# Substitutions in a minibinder against a HicB family antitoxin

The target is a type II toxin-antitoxin system HicB family antitoxin from Deferribacterales, or possibly one domain of it.

Target sequence: MKLAYPCRIKLKNDAYRICFRDFKELRAESRSYEEALETAEEVLNNLLEIMLEEDEEPCSPSLPKTDEVLIPVRAEISGRIS

Starting binder sequence: DDQDQADIRAIRAAFFDVPYQAYAIHPGDFTDEAEARLVAALEEIRQEVESNPDFSPRVKRANRRIGRRLRRLIRRQRRRAERAQ

A model of the two together, with the target as the first chain:
Amino acid sequence: MKLAYPCRIKLKNDAYRICFRDFKELRAESRSYEEALETAEEVLNNLLEIMLEEDEEPCSPSLPKTDEVLIPVRAEISGRIS
Amino acid sequence: DDQDQADIRAIRAAFFDVPYQAYAIHPGDFTDEAEARLVAALEEIRQEVESNPDFSPRVKRANRRIGRRLRRLIRRQRRRAERAQ
């Protein structure tokens, strides 16, 4: 079963701003939408690795809203969650 | 304990403001100097936590691990920027 978290990517001030409702500390910007998708995956999985290293259980993913995309958790990380 | 976990969450939140800046730098501007500034910002956070006697040894160990992981992230972003040039 693949784990994924919803992410909002919006163009603001000539940059694509990345936000996760489930992890408010994750903030990033990218120059293009395609780069934003890659960045979102990197920052999400980096946070999840940190949380697992510190014995903190990540929250369950929220249901995605219409204006959100699902960002996957990498396989080696998802096997350690739940 | 519950206080340690709260401290770790707060420290993690402070650290995560720095990688945001790495992603905002245009590849042509992501120089060795820019990387050094971001790494120094992470180190300032690490040192402030390390020098605070109110944080437990567990919290200080978490601080060091988080700092190392984020330094690696910034280094990966620098290498990505180099390949884009």

All structures and outcomes here are computed predictions, and none has been confirmed by experiment.

## Candidate 1: Y23T

Problem: Y23, in the binder's helix 1, rests against target A28 and V43. What does Y23T do?

Solution: The candidate is expected to be a stronger binder and becomes the current lead. T23 keeps target A28, trades V43 for T39 and hydrogen bonds to the backbone of E29. The shorter side chain probably places its hydroxyl well for that bond.

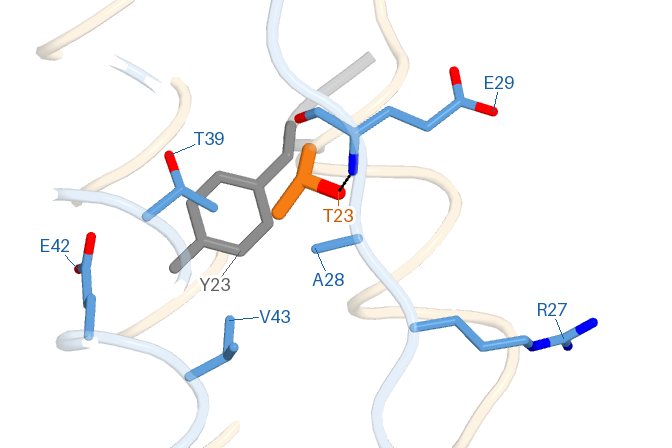
Y23T, with the old side chain in gray, the new one in orange and target residues including A28, E29, T39 and V43 in blue. In every panel, a dashed line is a polar contact in that particular model; the text goes by what most predictions agree on, which may be fewer bonds.

## Candidate 2: E82Q

Problem: Binder E82, in helix 3, has no lasting contact with the target. Does removing its charge with E82Q matter?

Solution: The prediction is essentially unchanged, and the current lead stays. Q82 is also clear of the target, which likely explains the indifference, although binder L70 now meets target I50.

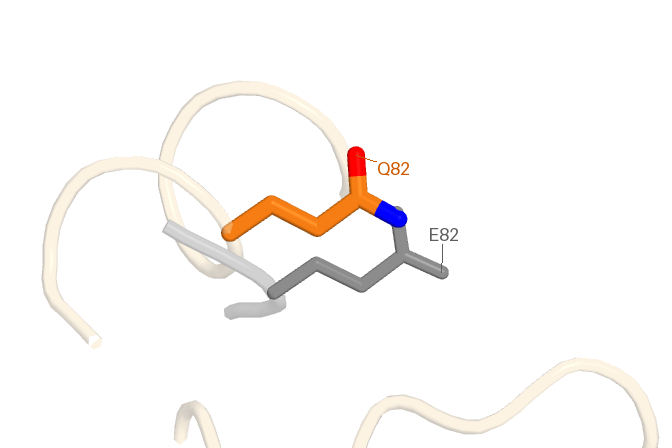
E82Q, with no target residue near enough to be drawn.

## Candidate 3: R12F

Problem: In helix 1, binder R12 forms salt bridges with target E25 and E56 and lies against L47 and I50. How does R12F fare?

Solution: It comes out far behind in the prediction and is dropped. The complex cannot be modelled reliably, so the new contacts are unknown. Phenylalanine could plausibly cover the nonpolar residues, but it cannot pair with the glutamates.

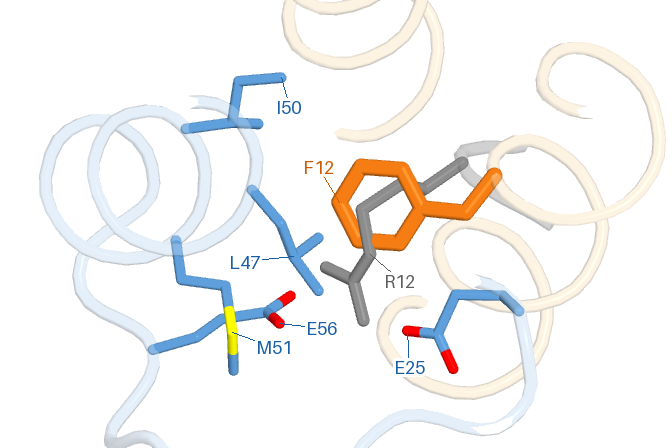
R12F beside target E25, L47, I50, M51 and E56.

## Candidate 4: R76V and Q77K

Problem: In the binder's helix 3, R76 leans on target E42 and forms a salt bridge with it, while Q77 hydrogen bonds to the same glutamate. What follows from R76V with Q77K?

Solution: The pair is computed to be unfavorable and is not kept. K77 takes up a salt bridge with target E42, but V76 finds no partner. Binder R69 and L73 stop packing against target E53 and E42 respectively, and binder R80 loses its hydrogen bond to target T39. These losses may outweigh the new bridge, though neither substitution can be blamed alone.

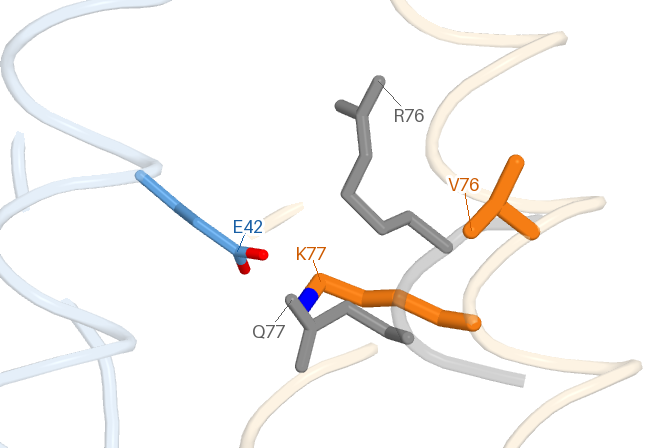
R76V and Q77K near target E42.

## Candidate 5: R76Y and R80E

Problem: Binder R76 pairs with target E42. A turn further along helix 3, binder R80 bridges to target E38 and E42 and hydrogen bonds to T39. What happens with R76Y and R80E?

Solution: This candidate comes out far ahead in the prediction, and both substitutions are carried forward. Y76 lies against target E42, while E80 sits near the similarly charged target E38. Binder T23 gains packing with target E29, but binder Y20, R69 and L73 each lose a contact. With salt bridges gone and a possible repulsion added, the contacts do not explain the gain.

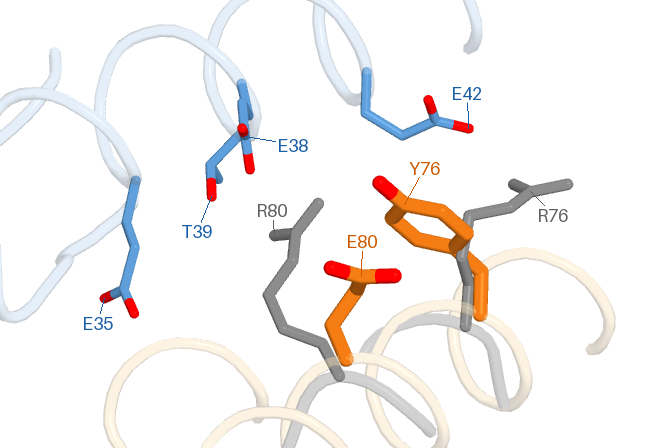
R76Y and R80E with target E35, E38, T39 and E42.

## Candidate 6: L73S

Problem: Binder L73, in helix 3, sits against target N46. What is the effect of L73S?

Solution: A much weaker binder is expected, so leucine stays. S73 only grazes target N46. Serine is probably too small to fill the space, and it also supports a helix less well.

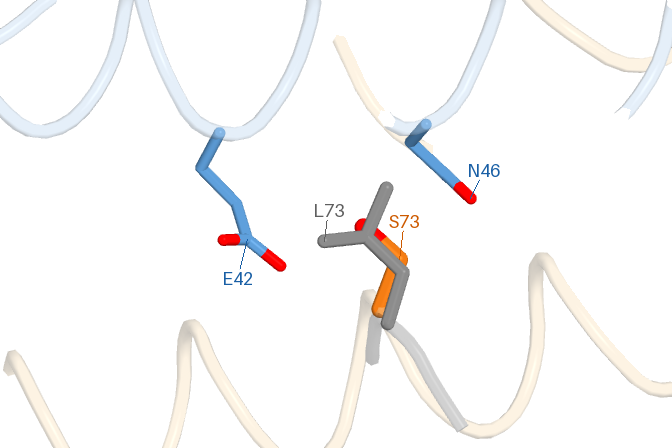
L73S next to target E42 and N46.

## Candidate 7: Q5A

Problem: Early in helix 1, binder Q5 brushes target D55 and E56. How does Q5A compare?

Solution: It comes out level in the prediction and is not adopted. A5 has no persistent contact, and binder R9 loses its salt bridge to target E56. The glutamine's light touch appears to contribute little.

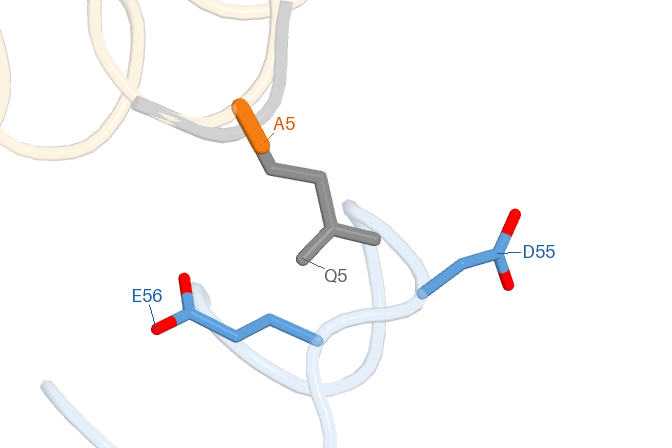
Q5A with target D55 and E56.

## Candidate 8: E80L

Problem: Binder E80, in helix 3, lies close to another negative charge, target E38. What does E80L bring?

Solution: The substitution is computed to be neutral, and E80 remains. L80 contacts target E35, and binder R83 gains a salt bridge with target E38. Since glutamate and leucine perform alike, the charge repulsion here is probably mild.

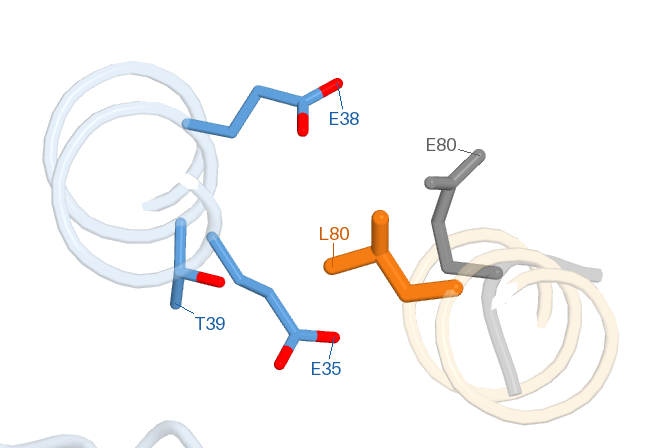
E80L beside target E35, E38 and T39.

## Candidate 9: R9N

Problem: Binder R9, in helix 1, lies along target E56 and forms a salt bridge with it. Where does R9N leave the design?

Solution: It is computed to be highly unfavorable and is discarded. No dependable binding arrangement emerges. Asparagine lacks arginine's reach and charge, which may matter beside this acidic loop. The bridge alone is an incomplete explanation, because it vanished with Q5A at no evident cost.

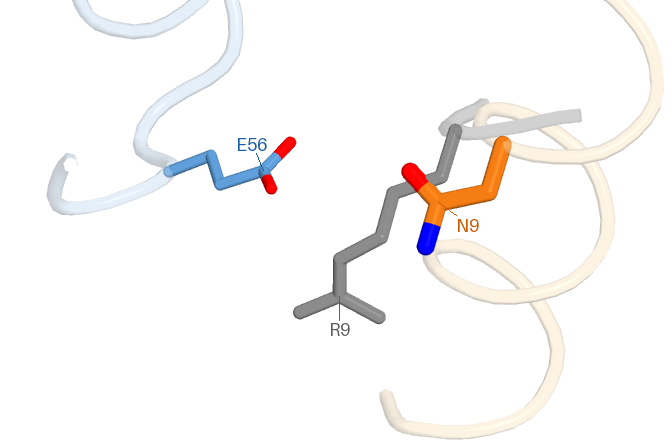
R9N laid onto the earlier design's pose, with target E56.

## Candidate 10: R69K

Problem: In helix 3, binder R69 touches target E49 and I50 and makes salt bridges with E49 and E53. What does R69K change?

Solution: The candidate is expected to be a weaker binder, so arginine is retained. K69 keeps the same partners, leaving the result unexplained by contacts. Arginine's broad, flat charged group may simply engage the glutamates better.

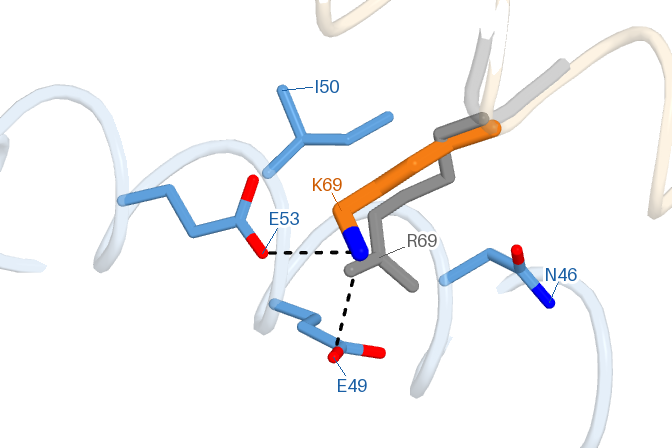
R69K among target N46, E49, I50 and E53.

## Candidate 11: Q77F

Problem: In the current lead, Q77 of helix 3 has no regular partner on the target. How does Q77F turn out?

Solution: It comes out ahead in the prediction and joins the current lead. F77 settles against target T39 and V43. The ring likely buries nonpolar surface on this target helix that glutamine left uncovered.

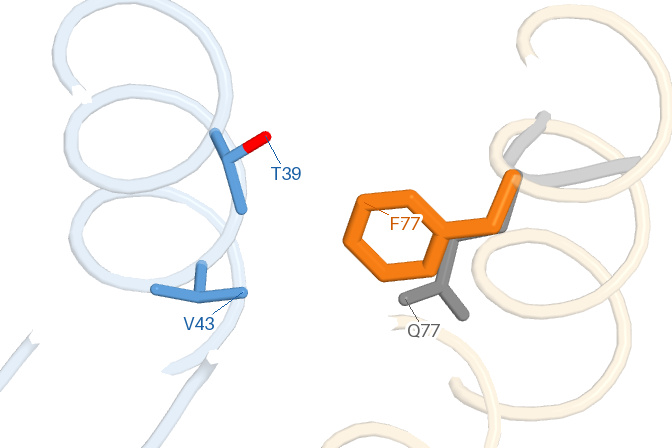
Q77F with target T39 and V43.

## Candidate 12: A24G and R58A

Problem: Binder A24, in helix 1, just reaches target E29, and binder R58, in helix 3, hydrogen bonds to the backbone of target E54. What do A24G and R58A do together?

Solution: The prediction puts the pair far behind, and neither is kept. Neither new residue holds a target contact. The lost hydrogen bond, the lost positive charge or a helix loosened by glycine could be responsible, and these effects cannot be separated.

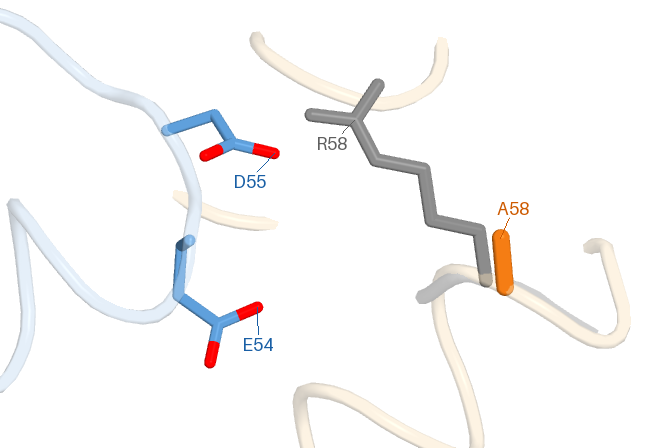
R58A near target E54 and D55.

## Candidate 13: P19V

Problem: Binder P19 lies within helix 1 and makes no sustained target contact. What comes of P19V?

Solution: The substitution is computed to be favorable and is carried forward. V19 only skims target V43. Binder Y20 regains a hydrogen bond to target E29, while binder T23 packs less against that residue. Proline interrupts a helix's backbone hydrogen bonding, so a more regular helix may explain the gain.

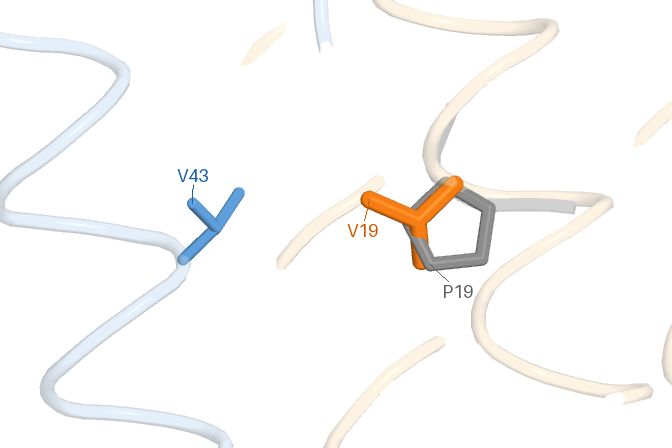
P19V next to target V43.

## Candidate 14: L70Q

Problem: Binder L70, in helix 3, contacts target I50. How does the design respond to L70Q?

Solution: Predicted binding is about the same, and the current lead keeps leucine. Q70 hydrogen bonds to target N46, and binder R12 adds packing against target E25. The new contacts seem to offset the lost nonpolar one.

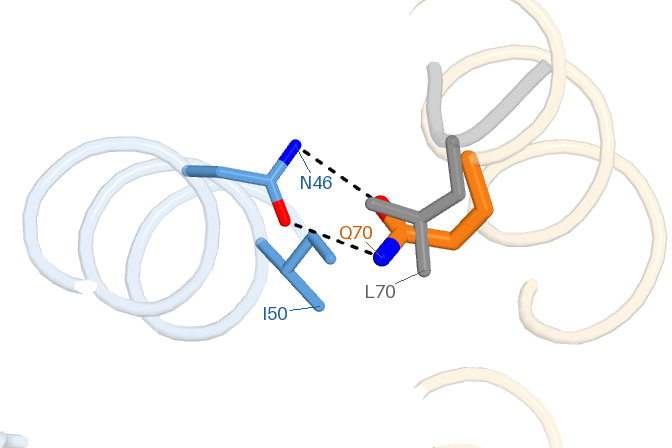
L70Q with target N46 and I50.

## Candidate 15: F16D and L70M

Problem: Binder F16, in helix 1, sits among target E25, L26, L47 and I50, and binder L70, in helix 3, also meets I50. What results from F16D with L70M?

Solution: The candidate is expected to be a far weaker binder and is set aside. Its position on the target is too uncertain to assign contacts. Placing aspartate on a largely nonpolar patch beside a glutamate is a plausible cause, but the methionine's share is untested.

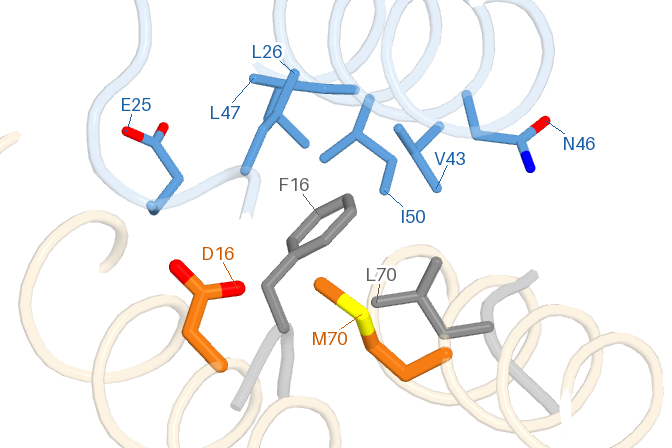
F16D and L70M with target E25, L26, V43, N46, L47 and I50.

## Candidate 16: Y76R

Problem: Binder Y76, in helix 3, rests on target E42. What happens when Y76R restores the starting residue?

Solution: The prediction barely moves, and tyrosine stays. R76 keeps the packing and adds a salt bridge to target E42, while binder F77 loses target V43 and binder E80 is no longer close to target E38. This hints that candidate 5 owed more to replacing R80, though the surrounding design has since changed.

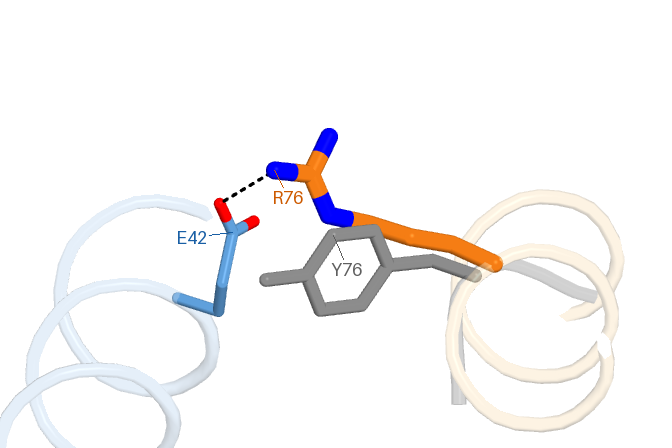
Y76R beside target E42.

## What the predictions favor

The best design is candidate 13, which carries P19V, Y23T, R76Y, Q77F and R80E. It is expected to be a far stronger binder than the start, and its interface is modelled with confidence.

Final binder sequence: DDQDQADIRAIRAAFFDVVYQATAIHPGDFTDEAEARLVAALEEIRQEVESNPDFSPRVKRANRRIGRRLRRLIRYFRREAERAQ

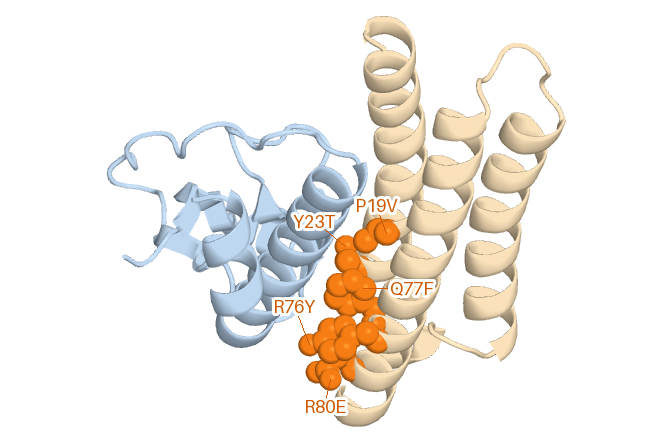
The final complex, with the target in pale blue, the binder in pale orange and side chains that differ from the start as orange spheres.

The target presents nonpolar patches bordered by glutamates, and the predictions favor a binder that matches both using helices 1 and 3. Arginine is preferred at binder positions 9, 12 and 69, facing target E25, E56, E49 and E53. Bulky nonpolar residues suit positions 73 and 77, with leucine against target N46 and phenylalanine over target T39 and V43. Binder F16, A24 and R58 look worth keeping, although each was changed only as part of a pair.

In helix 1, the predictions favor threonine at 23, which bonds to the target's backbone, and valine over proline at 19. Binder positions 5, 70, 76, 80 and 82 each tolerate an alternative, though arginine at 80 may be best avoided despite its salt bridges. The predictions argue against shrinking binder L73 to serine, removing the charge from binder R9 or R12, or treating lysine as equivalent to arginine at position 69.